# An antibody Fv against ribosomal protein uL18

The target was uL18, a protein of the large ribosomal subunit. Its site was a largely helical surface rich in lysine and glutamate, with a small hydrophobic patch and adjoining loops.

Target sequence: MKSNDIKKKRRLRRKLSVRKEISGTPDKPRMTVTKSLKHIYAQIIDDEQGKTLAFASTLNKDVAEKVTPKTKKIEKSKLVGAAIAKAAIEKNIKKVAFDRNGYLYHGRIKALADAARENGLEF

Starting Fv: VH: QVQLVQSGAEVKKPGASVKVSCKAFGYNIFIGLLHWVRQAPGQGLEWVGWIMPFFGYTNYAQKFQGRVTMTRDTSISTAYMELSRLRSDDTAVYYCARNGKEGNSGGIWGQGTMVTVSS VL: DIQMTQSPSSVSASVGDRVTIACRASESISNKLNWYQQRPGKAPQLLIYAADNLESGVPSRFSGSGSGTDFTLTINSLQPEDFATYYCQQGDPNSLTFGGGTKLEIK

Computed backbone of the complex, before any changes:
Amino acid sequence: MKSNDIKKKRRLRRKLSVRKEISGTPDKPRMTVTKSLKHIYAQIIDDEQGKTLAFASTLNKDVAEKVTPKTKKIEKSKLVGAAIAKAAIEKNIKKVAFDRNGYLYHGRIKALADAARENGLEF
Amino acid sequence: QVQLVQSGAEVKKPGASVKVSCKAFGYNIFIGLLHWVRQAPGQGLEWVGWIMPFFGYTNYAQKFQGRVTMTRDTSISTAYMELSRLRSDDTAVYYCARNGKEGNSGGIWGQGTMVTVSS
Amino acid sequence: DIQMTQSPSSVSASVGDRVTIACRASESISNKLNWYQQRPGKAPQLLIYAADNLESGVPSRFSGSGSGTDFTLTINSLQPEDFATYYCQQGDPNSLTFGGGTKLEIK
Repeated sequence: MKSNDIKKKRRLRRKLSVRKEISGTPDKPRMTVTKSLKHIYAQIIDDEQGKTLAFASTLNKDVAEKVTPKTKKIEKSKLVGAAIAKAAIEKNIKKVAFDRNGYLYHGRIKALADAARENGLEF
Repeated sequence: QVQLVQSGAEVKKPGASVKVSCKAFGYNIFIGLLHWVRQAPGQGLEWVGWIMPFFGYTNYAQKFQGRVTMTRDTSISTAYMELSRLRSDDTAVYYCARNGKEGNSGGIWGQGTMVTVSS
Repeated sequence: DIQMTQSPSSVSASVGDRVTIACRASESISNKLNWYQQRPGKAPQLLIYAADNLESGVPSRFSGSGSGTDFTLTINSLQPEDFATYYCQQGDPNSLTFGGGTKLEIK
């Protein structure tokens, strides 16, 4: 039995279920997250226009330059959460609908979301 | 346990500047927004602005634009608020306060710093 | 800009009384309303967040209610330590917008 195949199928089912309940509008765009083993990504999307309004990840310069080899994945997730909040506020985006993208709300996803809220993003 | 400890009371003359510090304990990274709030004697609470300590990004209430500067030194977990061109109506207790992780419980405040502006 | 209006500005009450303090926002803030207690000479302390959630360590005699624009803080069976000033605050994480305060005094 392939553990990764089962995990991917469960996430896809959760992802589709969440999309049924959440759609971004210009007044309250959708913030979604994606993660891999090494990186975590956040973007804020206006679903009515199909347009990305803000983006942050562990690959962005302003995040990557503050990371050392000793920086833990949880701490990297907090930095991305702070970065997406900063990018949003710079564009006068204060409220978002959080789309956990089929991930469970704990660990790295929770760390990103907590840091985003701590830095002024409402959801 | 997170704690915010502020610098001591200041007495200043009109036209001078004051710089108040706020040092965080029990937290390795100063990630969340840090607010500055003041309270004139016998009056309510007035928001001055905030800083994102990790990035140094700031947002000031319009009343204080051009007179307030918020900075930080992340290596010693300390934030600063400097208010210039002081007037007698700047006499107040100045507090630092931080947002909570869930955005719904930002209940950590410094002890306050009394700034008295008199001729 | 959202304005927060508290009433009354002061209230006199006795130990054991039930006291209700009102807070009104100039436009809807959903349930994003916090309540603070400030004892004389002390920093404000969070009592209630998101309209009706008690902060850890806050006695159960405190309760909050409301949503939208109208909110209340209720203290059941006042204790001597409850004589303080109370502030509502819009829970917008981008600013700390406070009501004018309600001073609770011993009768």

Antibody residues carry H: or L: for the heavy or light chain, target residues have no prefix, and numbering is sequential along each chain. Every structure and outcome here was computed, and none was measured.

In the starting model, CDR-H1 lay along E118 and N119, CDR-H2 covered the surface from K66 to E90, and the light chain met G120 and E122.

## CDR-L1 and CDR-H1 near the target's C-terminus

The first variant, L:K32N, replaced a CDR-L1 lysine that rested against E122. Predicted affinity fell, and the start remained the working design. The variant could not be placed reliably on the target, but a short, neutral asparagine plausibly lacked the reach and charge that suit a neighbouring glutamate.

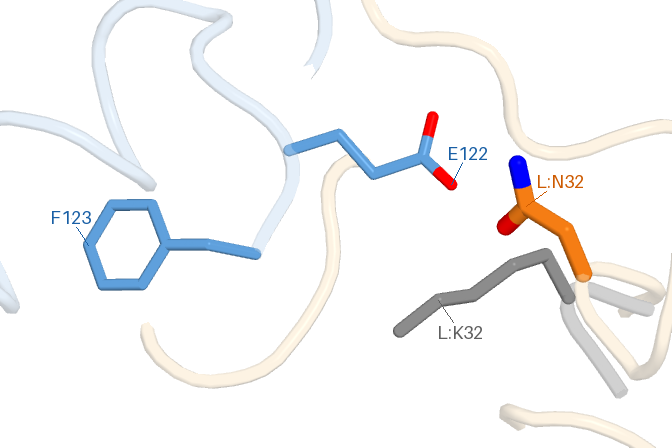
L:K32N overlaid on the earlier pose near E122 and F123, with the old side chain gray, the new one orange and target residues blue. These views use one predicted model apiece and draw its polar contacts as dashes; the text counts only contacts that most of the models share.

In CDR-H1, H:G32A added a methyl group where glycine only grazed E118 and N119. This was a predicted gain, and it was carried forward. Alanine touched the same pair just as lightly, so the contacts did not explain the result. It may have steadied the loop by restricting backbone flexibility.

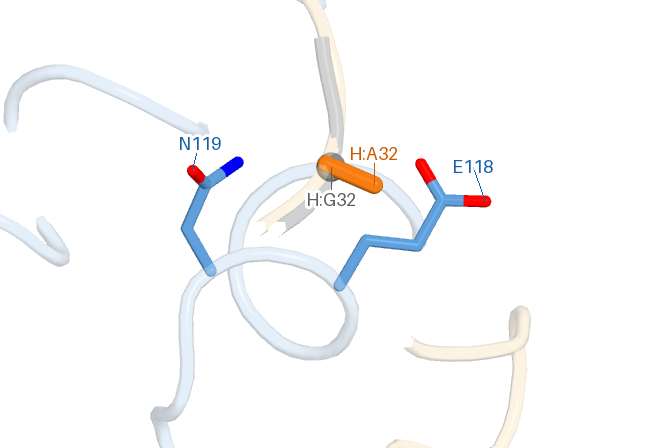
H:G32A beside target residues E118 and N119.

Next door, H:L33F changed a leucine that lay against N119 and shared a backbone-to-backbone hydrogen bond with E118. The variant scored far below the working design and gave no dependable model of the complex. A rigid ring was probably too bulky at a point where the two backbones had to meet.

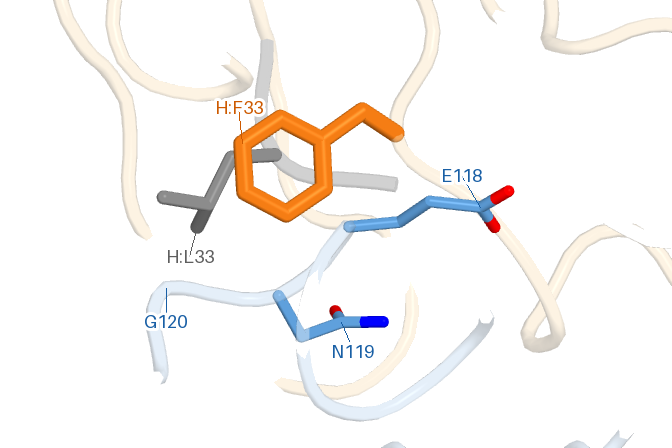
H:L33F with target residues E118, N119 and G120.

## CDR-H2 and the neighbouring heavy-chain loops

One variant combined H:I31M, H:M52L and H:F54E. The backbone of H:I31 had hydrogen-bonded to N119, H:M52 had leaned on K86, and H:F54 had covered K66 and L79 while bonding to K66 through its backbone. The predicted loss was large, and the binding orientation became uncertain. Reshaping two hydrophobic side chains or putting a charge near L79 could have been costly, but no single mutation could be blamed.

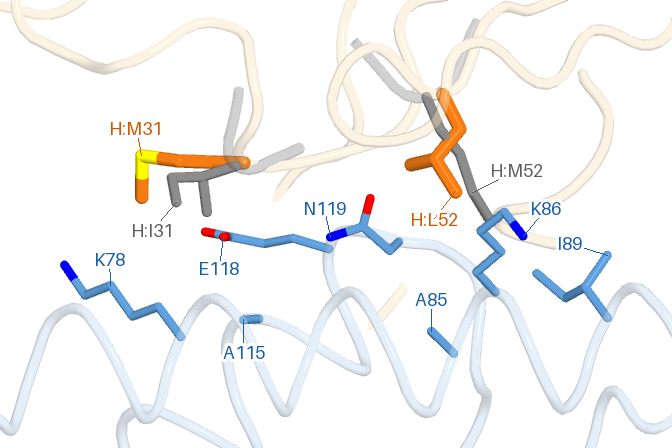
H:I31M and H:M52L overlaid on the earlier pose, near K78, K86, I89 and N119.

H:F54Y added just a hydroxyl to the ring over K66 and L79. It was predicted to be harmful and was not kept. Tyrosine still lay against both residues, and H:F55 gained contact with K66, but the backbone hydrogen bond from H:54 disappeared. The larger, more polar ring may have been harder to accommodate.

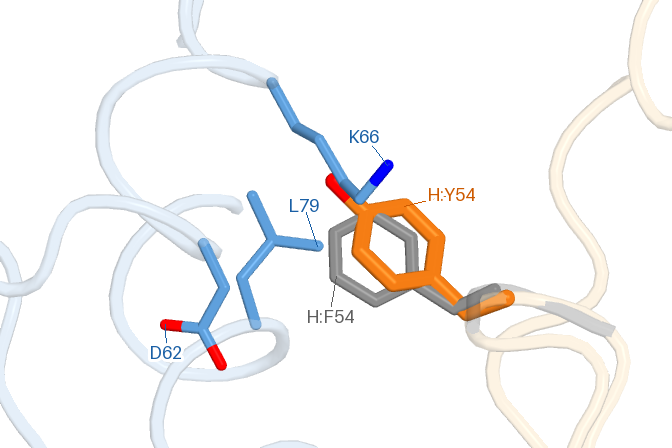
H:F54Y among target residues D62, K66 and L79.

H:M52D and H:R98S came together, altering the methionine against K86 and a CDR-H3 arginine that formed a salt bridge with E118. Predicted affinity fell sharply. No trustworthy complex emerged, though serine could not have preserved the salt bridge, and aspartate would be a poor substitute for methionine's nonpolar packing. Either change could have been responsible.

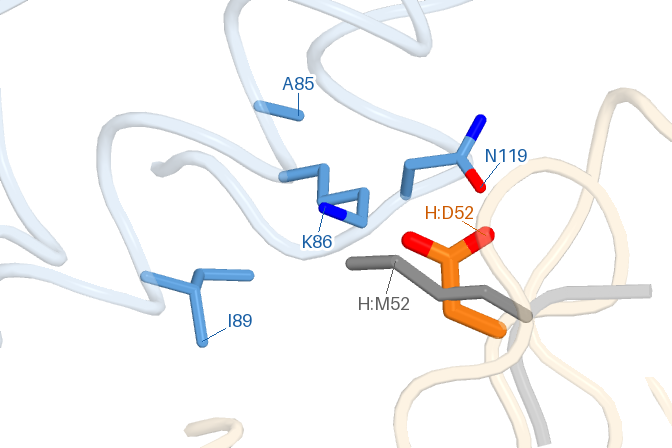
H:M52D superimposed on the earlier pose, with A85, K86, I89 and N119.

Back in CDR-H1, H:A32T enlarged the alanine that brushed E118 and N119. The result was a large predicted loss, with the Fv's position left unresolved. Set beside glycine and alanine, threonine suggested that this spot had room for a methyl group but not for a branched, polar side chain.

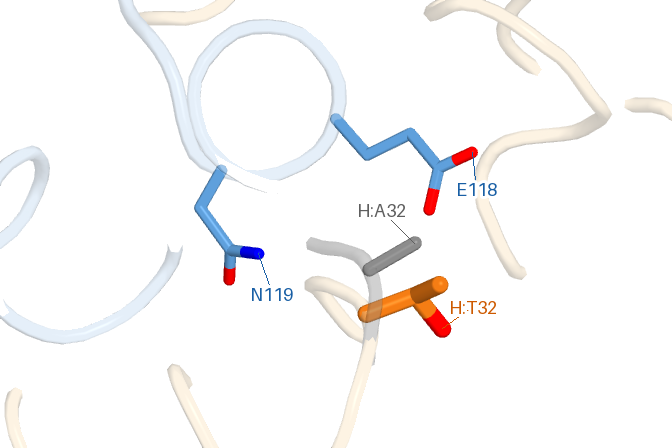
H:A32T next to target residues E118 and N119.

The pair H:F55L and H:Y57P replaced two CDR-H2 aromatics. H:F55 had spread across D62, A82, A83 and K86, while H:Y57 had lain against K86, I89 and E90. This variant scored far below the working design, and its contacts could not be assigned with confidence. Leucine may have covered the helix less well, proline may have distorted the loop, or both.

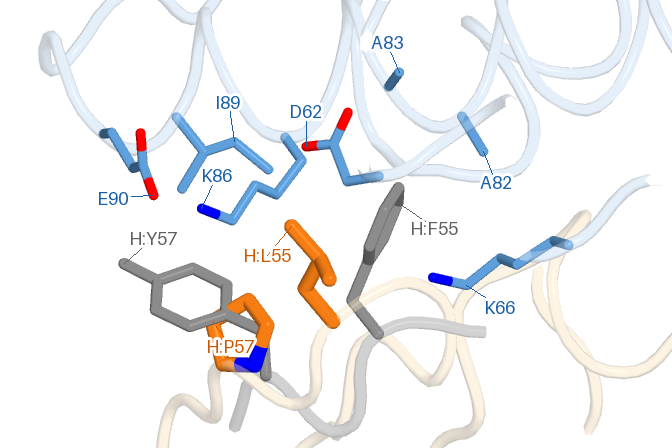
H:F55L and H:Y57P with target residues including A82, A83, K86, I89 and E90.

H:F55P changed only the phenylalanine over D62, A82, A83 and K86. Predicted affinity dropped steeply, and again no reliable arrangement was found. The two target alanines offered a shallow nonpolar surface well suited to a flat ring. Proline probably gave up that packing while also constraining the backbone.

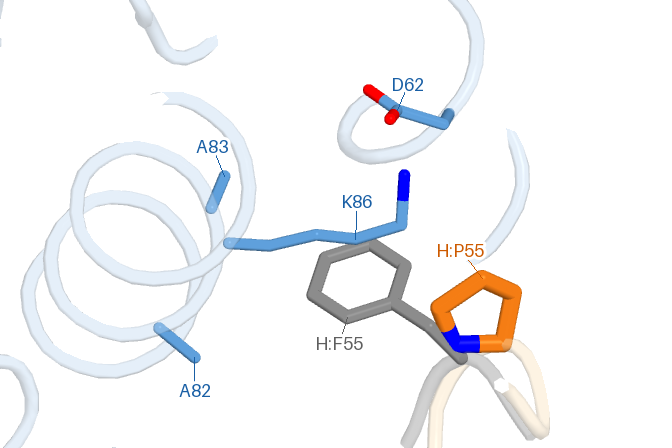
H:F55P overlaid on the earlier pose, facing D62, A82, A83 and K86.

With H:F54A, the ring over K66 and L79 was cut back to a methyl group. Predicted affinity rose, and this became the working design. Alanine only skimmed K66 and A82, while H:F55 picked up contact with K66. The tyrosine variant had also gained that contact and lost the backbone hydrogen bond, so neither change explained the opposite outcomes. Relief of crowding was a plausible reason, since alanine ranked above phenylalanine and phenylalanine above tyrosine.

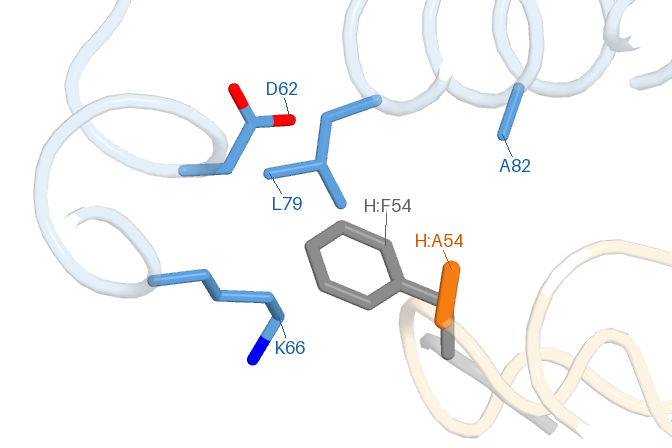
H:F54A with target residues D62, K66, L79 and A82.

## The heavy chain around E118 and N119

H:L33T was paired with H:Y57N. The leucine had bonded to the E118 backbone and rested on N119, and the tyrosine had reached K86, I89 and E90. Together they were predicted to be helpful, and both were carried forward. H:T33 kept the E118 bond and hydrogen-bonded to N119 through both backbone and side chain. H:N57 retained only K86, and H:W50 lost its contact with I89. The new polar bonds may have outweighed the lost packing, although neither mutation was tested alone.

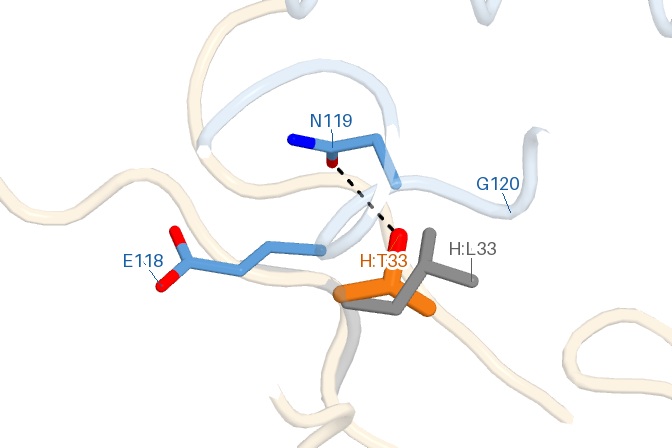
H:L33T beside target residues E118, N119 and G120.

The next variant carried H:F30E, H:I31Q and H:T33L. H:F30 had made no consistent target contact, H:I31 had touched K78, L79 and A82 while its backbone bonded to N119, and H:T33 had held the bonds just described. The combination scored above the working design and replaced it.

H:E30 formed a salt bridge with K66, and H:Q31 added a hydrogen bond to E118 while keeping its backbone bond to N119. The restored H:L33 held both backbone bonds and lay against N119. Elsewhere, H:W50 regained I89, H:N104 settled against G120 and bonded to its backbone, and L:P93 lost contact with E122. The new polar pairings were a likely source of the predicted gain, but the variant did not establish whether leucine or threonine was preferable at H:33.

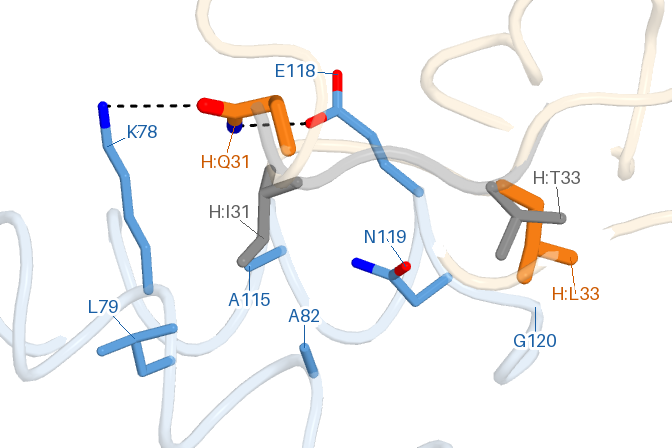
H:I31Q and H:T33L with target residues including K78, L79, A82, E118 and N119.

## The rims at K66 and the G120 loop

H:E30T, H:A54D and L:P93Y altered both ends of the site. H:E30 had paired with K66, the backbone of H:A54 by now bonded to the same lysine, and L:P93 in CDR-L3 had lightly touched G120. A large predicted loss followed, without a well-defined complex. Threonine could not have kept the salt bridge, and aspartate at H:54 evidently did not rescue the combination. A bulky tyrosine beside G120 may have added to the cost.

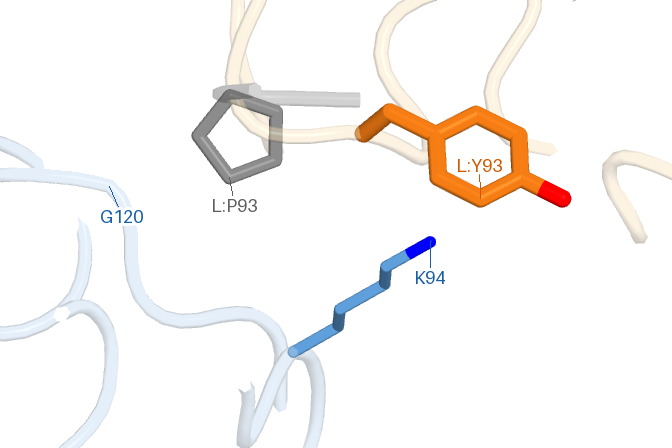
L:P93Y superimposed on the earlier pose, near K94 and G120.

L:K32Y put an aromatic ring in place of the lysine against E122. It was predicted to be very harmful. Tyrosine still touched E122 and also reached K95, but H:N104 lost both its packing and its hydrogen bond at G120. Since asparagine had also lowered predicted affinity here, positive charge near E122 probably mattered, even though the modelled contact was not a salt bridge.

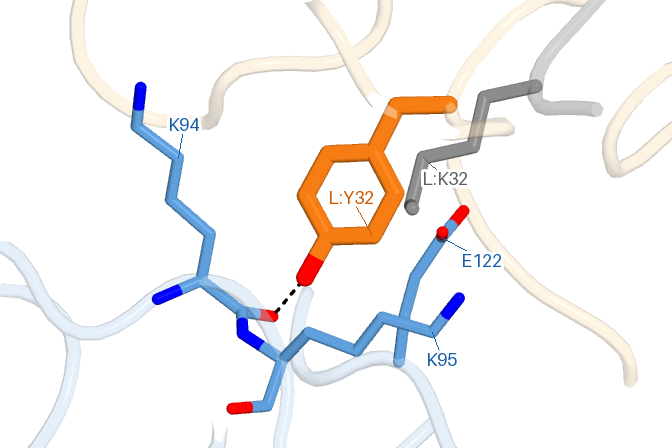
L:K32Y among target residues K94, K95 and E122.

Another variant brought together H:N57T, H:N104R and L:P93I. H:N57 had rested on K86, H:N104 had bonded to the G120 backbone, and L:P93 had grazed that glycine. Predicted affinity fell, leaving the working design unchanged. Isoleucine made fuller contact with G120, but threonine scarcely reached K86, arginine found no stable partner, and H:Q31 lost its bond to E118. The extra packing apparently did not make up for the lost interactions.

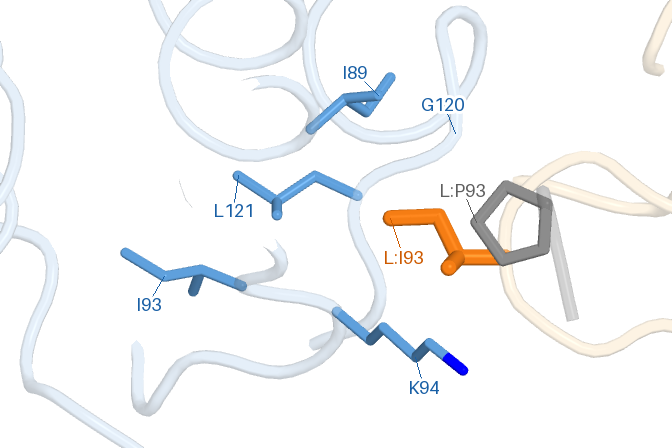
L:P93I with target residues I89, I93, K94, G120 and L121.

## The interface as a whole

The best design carried H:F30E, H:I31Q, H:G32A, H:F54A and H:Y57N, with leucine restored at H:33 and the light chain unchanged. Its predicted affinity was far above that of the start, and its interface was modelled with confidence.

Final Fv: VH: QVQLVQSGAEVKKPGASVKVSCKAFGYNIEQALLHWVRQAPGQGLEWVGWIMPAFGNTNYAQKFQGRVTMTRDTSISTAYMELSRLRSDDTAVYYCARNGKEGNSGGIWGQGTMVTVSS VL: DIQMTQSPSSVSASVGDRVTIACRASESISNKLNWYQQRPGKAPQLLIYAADNLESGVPSRFSGSGSGTDFTLTINSLQPEDFATYYCQQGDPNSLTFGGGTKLEIK

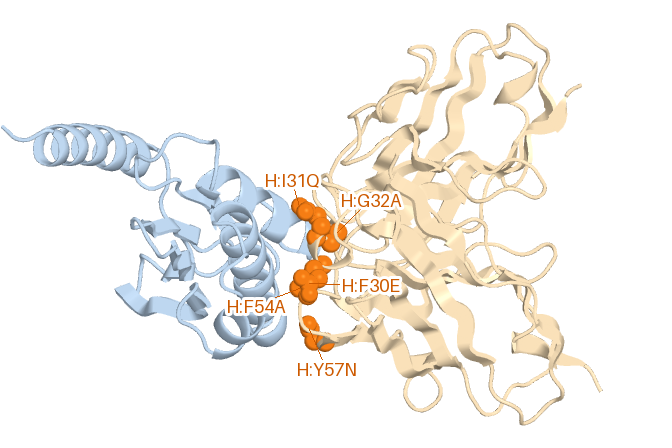
The final complex, with the target pale blue, the binder pale orange and side chains that differ from the start as orange spheres.

The predictions favored a binder that held E118, N119 and G120 through close polar contacts. The backbones of H:31 and H:33 supplied hydrogen bonds, supported by H:Q31, H:N99, H:N104 and the H:R98 salt bridge. Alanine was the best residue tried at H:32, and leucine or threonine fitted at H:33.

On the helical face, the preferred arrangement had phenylalanine at H:55 over A82 and A83, methionine at H:52 against K86, tryptophan at H:50 on I89, and a small residue at H:54. Complementary charges lined the edges, with H:E30 at K66, L:D92 at K94 and L:K32 beside E122. Several of these preferences rested only on modelled contacts or combined mutations. The clearest things to avoid, from single mutations, were extra bulk at H:32, H:33 or H:54, proline at H:55, and loss of the lysine at L:32.